# Exploring a nanobody interface, mutation by mutation

The target is a bacterial bifunctional deaminase-reductase C-terminal domain-containing protein from Bacillaceae.

Target sequence: MGKVVLYIAQSLDGYISREDGSIDWLWDGQESGTDYGFETFFNQMDTVILGRKTYEQILELTSEFPYQYKDVYVVSRTKEGHDSYATFIQPEQILPLLNVLKADKNIWLVGGAQLIDHFVSMGLIDEYHLAIQPTLIGSGISLFKPHQKEQQLDLLKTEKFDDGMIVLTYQLK

Starting nanobody, numbered sequentially along the chain: QLQLVESGGGLVQAGGSMRLSCAASRNTSSFPMGWHRQAPGKQRELVAKIGRDSTSYADSVKGRFTISRDNTKNTVYLQMNSLKVEDTAVYYCAANDPNYFLSYWGQGTQVTVSS

Co-folded model of the target and the binder:
């Protein structure tokens, strides 16, 4: 049975970006000679789900859509159908879609913050792969919003890296 | 799409100085930016990187190289002083978005340090 997986970096104080969306504080592990396991993770994913704003940002920044060889779903209230890369779905279609896909597909929840919050609030994330940057940025967009329902997790794995990064893998109970 | 174009490379004598520029096609102030280099027969290595409030350097260049950025010109610089023959490489500018598994690279500029 497949899984919905959140794979994302955050600051030690719990932010995924600055208030303006800046990620200037995120580092890619090149000093350490590591991608923190991302390529192995990505190769195990069959499907990606992302929000419309995130999809449009990636399209604007890239000449070739980086996830084009995966099944791509974009959550949007205003777009429907499909384009060259993605199938557009309404928020209400997320749960029916996951019920079909999870029969045998692994799904990467890419972002952004509002879509992640929606998945967390509905208990739809099976595994959390959290890369903790050894940085306090003091303010920003929180990975986990206040007033989320309490949810219990099991620790599956901890990895420590020489540059101070820690990757935590948790499973929803 | 984001494009990065390096300039300022060339031939320089050991002990000399050179400044590399990386012009971006749009505002990159929200990304970590860096300089990498690849010497013949070696893997590409990080030389310097810059965020909003931080810089870091490879041990081999500390005290000799300085990374800086001018966000009004969408440009990142690498000032290289006290150059050594070992600094000979193709130098690449990069911008990274690790949360989306994205990297943006320039085509590189050759730096050759002669003894």
């Amino acid at each position: 049975m497949g899984k919905v997986v959140l794979y994302i970096a955050q600051s030690l104080d719990g932010y995924i970006s600055r208030e303006d969306g800046s990620i200037d504080w995120l580092w890619d592990g090149q000093e350490s000679g590591t991608d923190y396991g991302f390529e192995t993770f990505f190769n195990q994913m069959d499907t990606v789900i992302l929000g419309r704003k995130t999809y449009e940002q990636i399209l604007e920044l890239t000449s070739e859509f980086p996830y084009q060889y995966k099944d791509v779903y974009v959550v949007s209230r205003t777009k429907e159908g499909h384009d060259s890369y993605a199938t557009f779905i309404q928020p209400e279609q997320i749960l029916p879609l996951l019920n079909v896909l999870k029969a045998d597909k692994n799904i990467w929840l890419v972002g952004g913050a509002q879509l992640i919050d929606h998945f967390v609030s509905m208990g739809l994330i099976d595994e959390y792969h959290l890369a903790i940057q050894p940085t306090l940025i003091g303010s920003g967009i929180s990975l986990f919003k206040p007033h989320q329902k309490e949810q219990q997790l099991d620790l599956l794995k901890t990895e420590k890296f020489d540059d101070g990064m820690i990757v935590l893998t948790y499973q929803l109970k | 799409q984001l494009q990065l174009v390096e300039s300022g490379g060339g031939l320089v004598q050991a002990g000399g100085s050179m400044r590399l520029s990386c012009a971006a096609s749009r505002n990159t102030s929200s990304f970590p930016m860096g300089w990498h280099r690849q010497a013949p027969g070696k893997q590409r290595e990080l030389v310097a990187k810059i965020g909003r409030d931080s810089t870091s350097y490879a041990d081999s260049v500390k005290g000799r190289f300085t990374i800086s950025r001018d966000n009004t010109k969408n440009t990142v610089y690498l000032q290289m002083n006290s150059l050594k023959v070992e600094d000979t490489a193709v130098y690449y500018c990069a911008a990274n978005d690790p949360n989306y598994f994205l990297s943006y690279w320039g085509q590189g500029t050759q730096v050759t340090v002669s003894s």

All structures here are modelled, and every verdict on binding is a prediction drawn from them rather than a measurement.

## CDR3 and the target surface around I58 and L61

The first mutation is Y100V. In the binder's CDR3 loop, Y100 rests against target T54, I58 and V110, and its backbone hydrogen-bonds to target Y67. Does Y100V improve on the starting design?

Result: Yes, predicted binding improves, and this variant becomes the baseline. Valine keeps the I58 contact and the backbone bond while giving up T54 and V110. The contacts alone do not explain the gain.

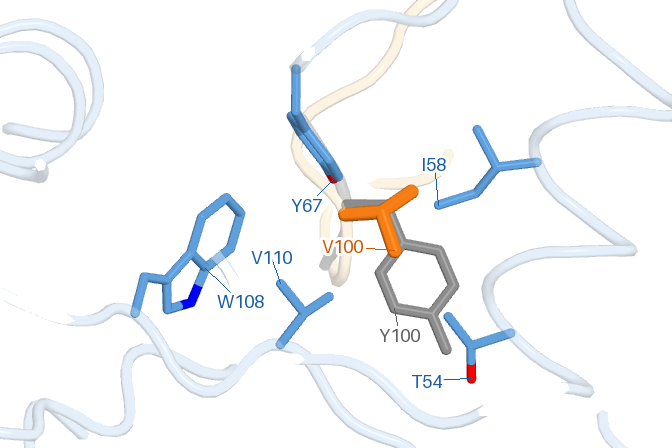
Y100V near target T54, I58, Y67 and V110, with the old side chain gray, the new one orange and target residues blue. Throughout, dashed lines are the polar contacts of just the one model drawn; only those that persist from model to model count as bonds in the text.

Binder Y104 lies against target L61 and T62. Suppose we swap in Y104W: is that an upgrade?

Result: Yes, a predicted upgrade, and W104 is carried forward. Tryptophan leaves T62 but stays on L61 and hydrogen-bonds to its backbone, probably through the indole NH. Binder N99 also settles against target I8 and A9, which may help.

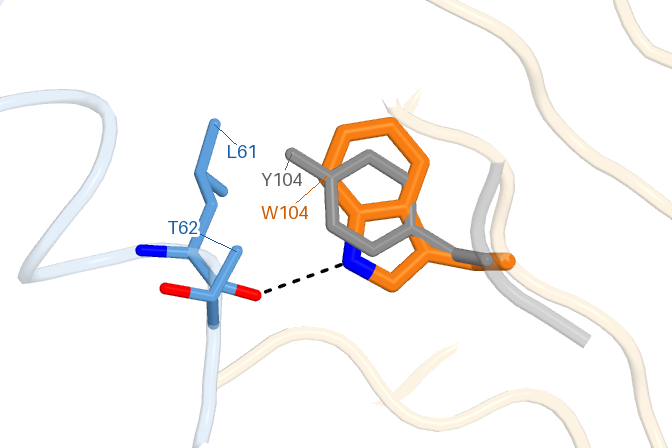
Y104W beside target L61 and T62.

Binder V100 touches target I58 and holds the backbone bond to Y67. If the baseline acquires V100P, which way does binding move?

Result: Downward, the model predicts, so valine stays. Proline loses both interactions and meets target F38 instead. Neighbouring binder residues pick up target P66 and Y67, but binder P32 and D97 slip off I23. Proline's constrained backbone probably reshapes the loop.

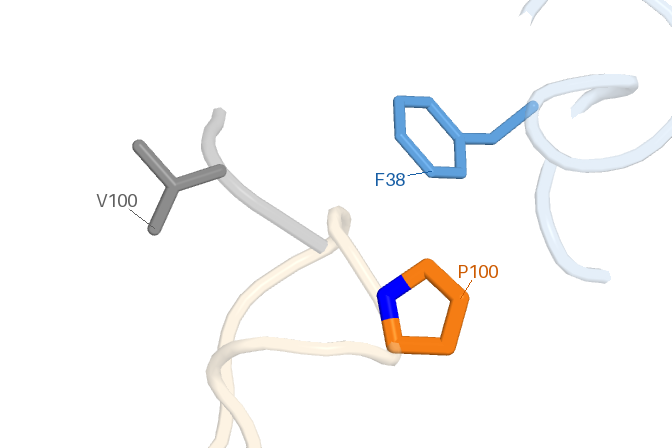
V100P near target F38, with the old binder laid onto the new pose.

## The loops facing target I23 to E31

Binder P32, in CDR1, sits on target I23 and D24, while binder L102 touches target I58, T62 and P66. Does a variant with P32I and L102I gain or lose affinity?

Result: It loses predicted affinity and is set aside. I102 keeps the same partners, I32 trades target I23 for W25, and binder S56 gains a hydrogen bond to target E31. Losing I23 may matter, but either mutation could be responsible.

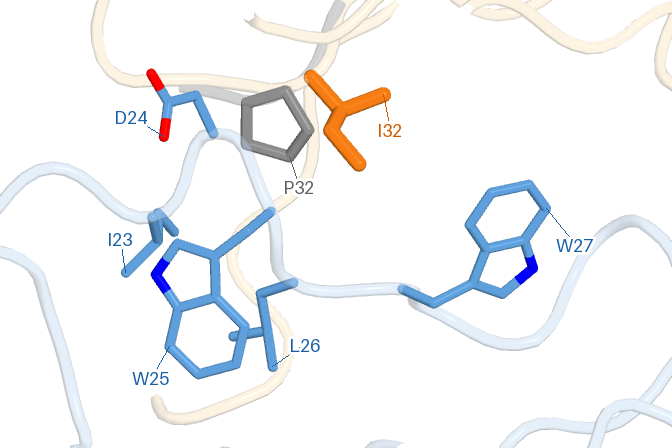
P32I alongside target residues I23 to W27.

Binder K49, in CDR2, leans on target W27 and forms a salt bridge with E31. Binder N96 touches target D28. Would we expect K49W with N96D to bind less well than the baseline?

Result: Yes, far weaker binding is expected, and neither mutation is kept. The model finds no reliable placement for this variant, so its contacts are unknown. Removing a positive charge and adding a negative one plausibly suits the target's acidic D28 and E31 poorly.

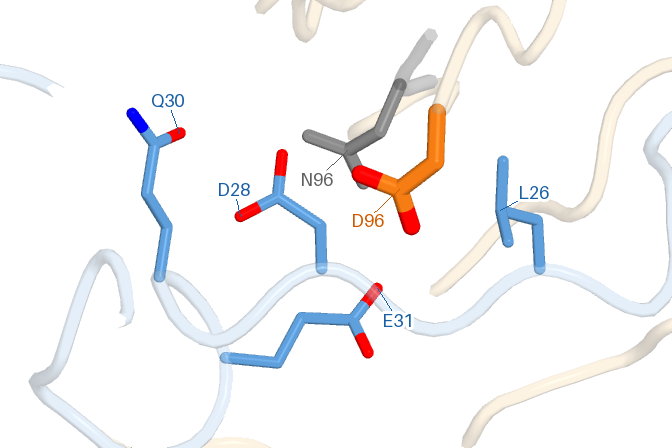
N96D near target D28, Q30 and E31, with the variant laid onto the earlier design's pose.

P32H changes only the binder proline that rests on target I23 and D24. Does it make the nanobody stickier?

Result: No, it is predicted to be far less sticky, so proline remains. Histidine hydrogen-bonds to the backbone of target D24 and L26 but leaves I23. Binder K49 also loses target W27, and binder N99 no longer nestles against A9. The new bonds apparently cannot replace proline's compact fit.

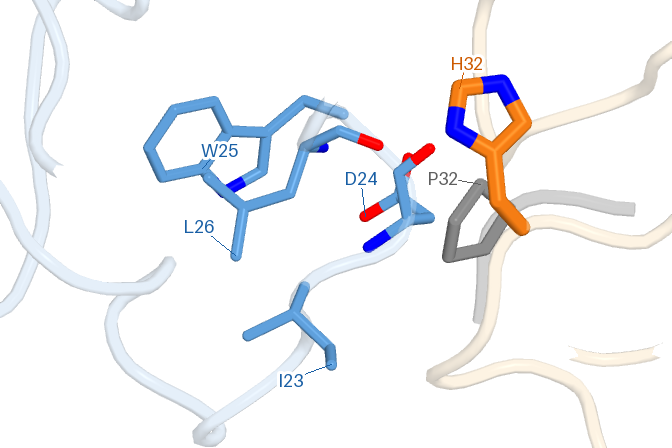
P32H with target I23, D24, W25 and L26.

Binder G51 only grazes target D24, whereas binder L102 lies against target I58, T62 and P66. Does combining G51N with L102I improve binding?

Result: No, predicted binding declines sharply, and the baseline stands. No trustworthy pose emerges to explain why. There may be little room for a side chain at position 51, though L102I has not been tested alone and could share the blame.

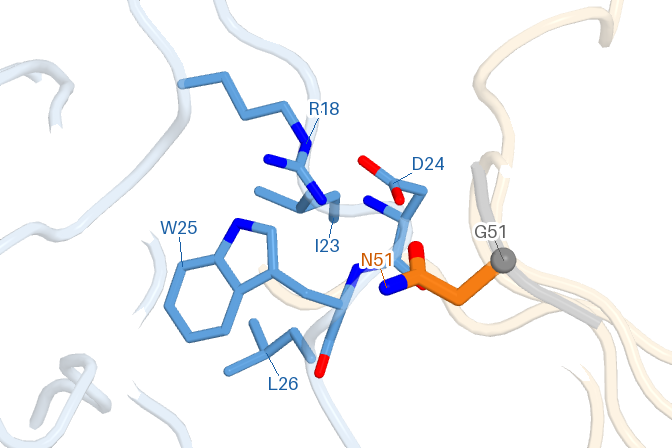
G51N near target R18, I23 and D24, with the variant laid onto the earlier design's pose.

## CDR3 around target F38, A9 and L61

Binder F101 contacts target F38, and binder W104 both touches target L61 and bonds to its backbone. Would swapping in F101P and W104Y be an upgrade?

Result: No, a large predicted downgrade, and both are dropped. P101 reaches target F38, P66 and Y67, while Y104 touches L61 and T62 without the backbone bond. Binder S30, P32 and N99 lose interactions with target S22, I23 and I8, respectively, suggesting that the disturbance spreads beyond CDR3.

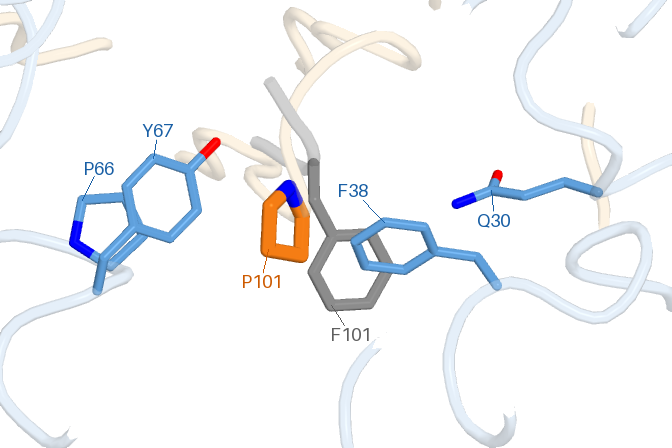
F101P among target Q30, F38, P66 and Y67.

Binder S56 just brushes target W27. Binder N99 sits against target I8 and A9 and hydrogen-bonds to the A9 backbone. With S56G and N99Q, which direction does binding take?

Result: Upward, according to the prediction, and both join the baseline. G56 has no consistent partner on the target. Q99 keeps asparagine's interactions, adds contact with target L26 and bonds to the I16 backbone. Glutamine's longer reach is a plausible explanation, although its effect cannot be separated from that of S56G.

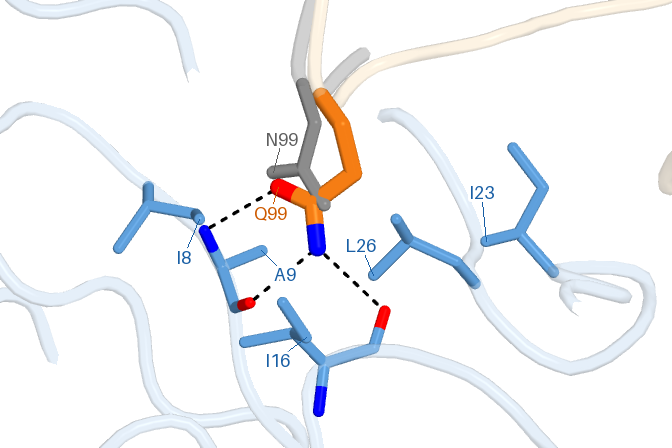
N99Q among target I8, A9, I16 and L26.

In this baseline, binder F101 touches target D35 and F38, and binder W104 retains its hold on target L61. Does the pairing of F101P and W104Y gain or lose affinity here?

Result: It loses a great deal of predicted affinity and is discarded. P101 keeps only F38, and Y104 exchanges the L61 backbone bond for contact with T62. Hydrogen bonds from binder Q1 to target S63 and from binder N96 to target D28 also disappear. The pair seems poorly tolerated in either background.

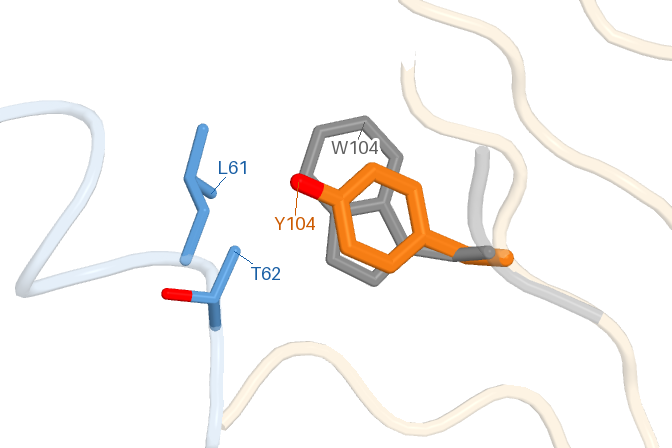
W104Y next to target L61 and T62.

Binder G56 makes no lasting contact, while binder V100 meets target I58 and bonds through its backbone to Y67. Should we anticipate weaker binding from G56D with V100P?

Result: Yes, much weaker binding is predicted, so the baseline is unchanged. D56 brings a negative charge close to target E31. P100 touches Y67 but loses the backbone bond and I58, and binder P32 again leaves target I23. Charge repulsion may compound the penalty already seen for V100P alone.

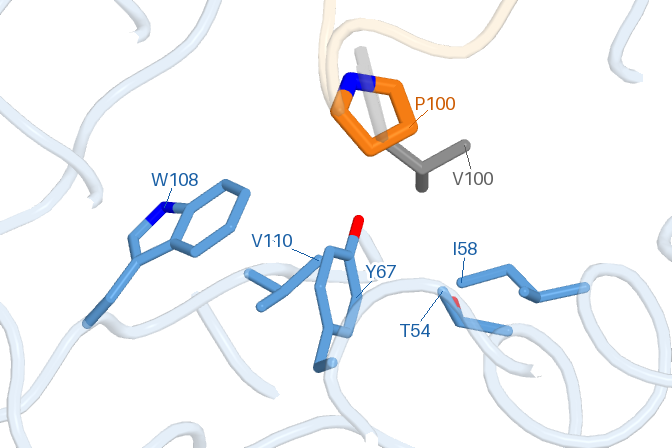
V100P with target T54, I58, Y67 and V110.

W104Y now comes alone, replacing the binder tryptophan that lies on target L61 and bonds to its backbone. Is this variant stickier?

Result: No, it is less sticky in the model, and W104 stays. Tyrosine touches L61 and T62 without that bond, and binder Q1 loses its hydrogen bonds to target S63. This agrees with the earlier Y104W result and suggests that tryptophan places its hydrogen-bond donor better.

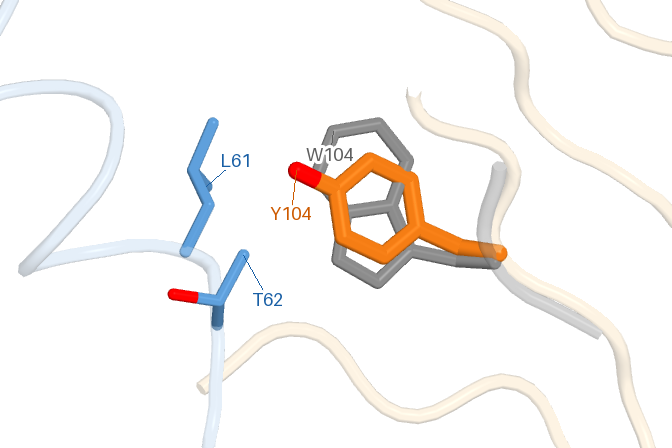
W104Y against target L61 and T62.

V100F puts an aromatic ring where the binder's valine contacts target I58 and makes its backbone bond to Y67. Does binding improve over the baseline?

Result: No, predicted binding is on a par, and valine is retained. Phenylalanine keeps those interactions and regains target T54 and V110, while binder N96 loses its hydrogen bond to target D28. Since a ring is tolerated, the original tyrosine's drawback may be its hydroxyl rather than its size, though the backgrounds differ.

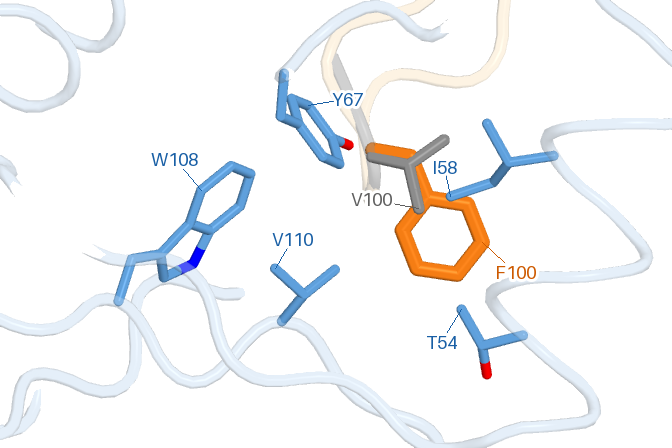
V100F among target T54, I58, Y67 and V110.

## The target stretch from R18 to D28

Binder S30 touches target S22 and makes backbone hydrogen bonds with S22, I23 and D24. Binder Q99 contacts target I8, A9 and L26 and bonds to the backbone of A9 and I16. Suppose S30V and Q99Y go in together: an upgrade?

Result: No, a predicted downgrade, and neither is adopted. V30 loses the S22 bond, and binder N96 loses its bond to target D28. Y99 keeps glutamine's interactions and adds packing against I16 and I23, while binder F101 reaches target Y7 and W108. The lost bonds may outweigh the extra packing, but neither mutation is isolated.

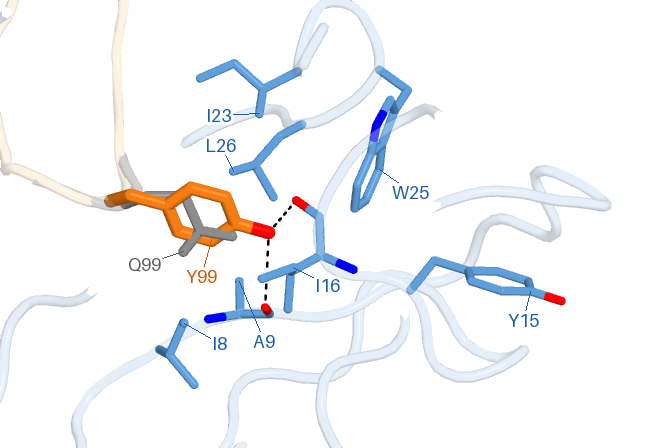
Q99Y surrounded by target I8, A9, I16, I23 and L26.

Binder P32 now lies against target I23, D24, L26 and W27, and binder D97 also touches I23. Where does binding go with P32R and D97L?

Result: Steeply downward in the prediction, so both are rejected. L97 stays on I23. R32 forms a salt bridge with target D28 but keeps only D24 of proline's partners, and binder F31 also loses I23. As with histidine, a new polar interaction seems a poor trade for proline's fit, though D97L may contribute.

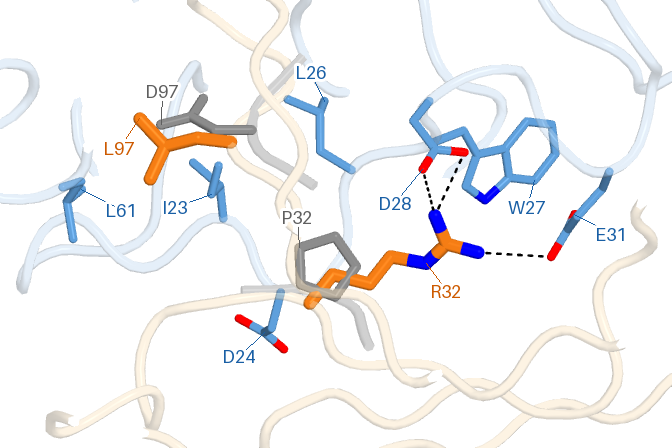
P32R and D97L near target I23, D24, W27 and D28.

Binder D53 makes only glancing contact with target R18 and D24, while binder N96 touches and hydrogen-bonds to target D28. Would we expect D53Y with N96Y to bind less well?

Result: No, better binding is expected, and both enter the baseline. Y53 lies against R18, and Y96 rests on D28 without the hydrogen bond. Aromatic rings often pair well with arginine, and removing an aspartate near D24 may ease repulsion. The credit belongs to the pair.

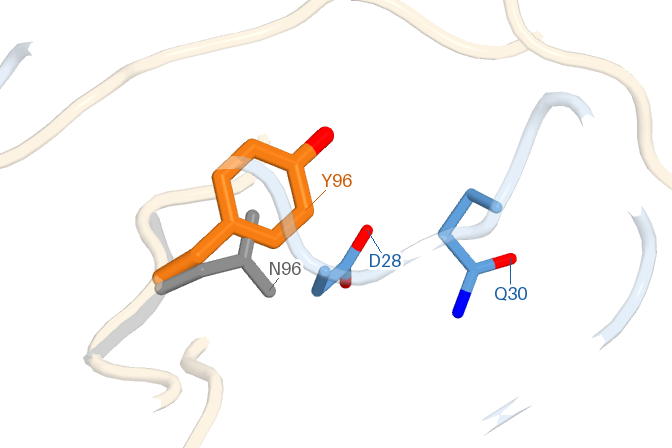
N96Y beside target D28 and Q30.

Binder S30 uses its backbone to bond with target S22, I23 and D24, and binder F101 sits on target F38. Do S30A and F101R make the nanobody stickier?

Result: No, it is modelled as about equally sticky, and the baseline stays. A30 preserves serine's interactions. R101 still touches F38, forms a salt bridge with target D28 and bonds to the D35 backbone, but binder Y96 loses D28. These changes may offset one another.

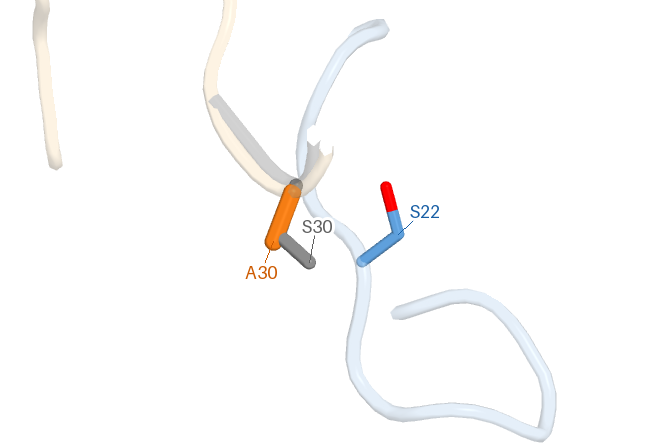
S30A beside target S22.

## What this target wants from a binder

The best design carries D53Y, S56G, N96Y, N99Q, Y100V and Y104W. Its interface is confidently modelled, and it is predicted to bind far better than the start.

Final sequence: QLQLVESGGGLVQAGGSMRLSCAASRNTSSFPMGWHRQAPGKQRELVAKIGRYSTGYADSVKGRFTISRDNTKNTVYLQMNSLKVEDTAVYYCAAYDPQVFLSWWGQGTQVTVSS

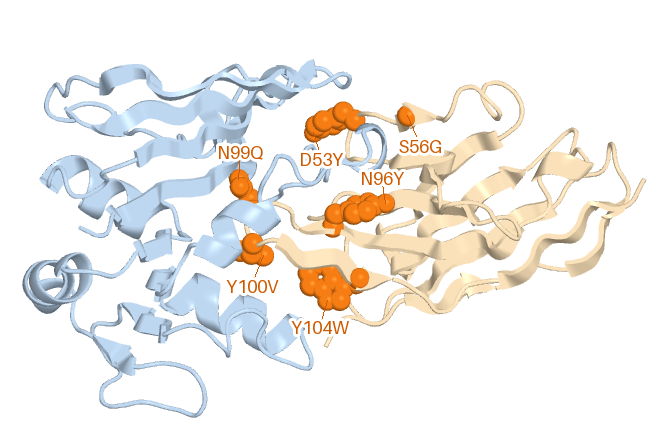
The whole final complex, with the target pale blue, the binder pale orange and side chains that differ from the start as orange spheres.

In CDR3, the predictions most clearly favor tryptophan at 104, bonding to the backbone of target L61, and a nonpolar valine or phenylalanine at 100, touching target I58 while preserving the backbone bond to Y67. They also favor glutamine at 99, reaching the target backbone at A9 and I16, and tyrosines at 53 and 96, against target R18 and D28. That evidence comes from paired mutations, with G56 accompanying Q99.

In CDR1, the models prefer compact P32 against target I23 and D24. Position 30 works largely through its backbone, and serine or alanine appears to suit it. Every improved design also retains G51 and K49, the lysine that pairs with target E31.

The predictions argue against proline at 100 and larger residues at 32. With less certainty, they disfavor proline at 101 and new negative charges facing target D28 and E31. Added contacts alone do not ensure better predicted binding, especially when existing backbone bonds or packing against target I23 are lost.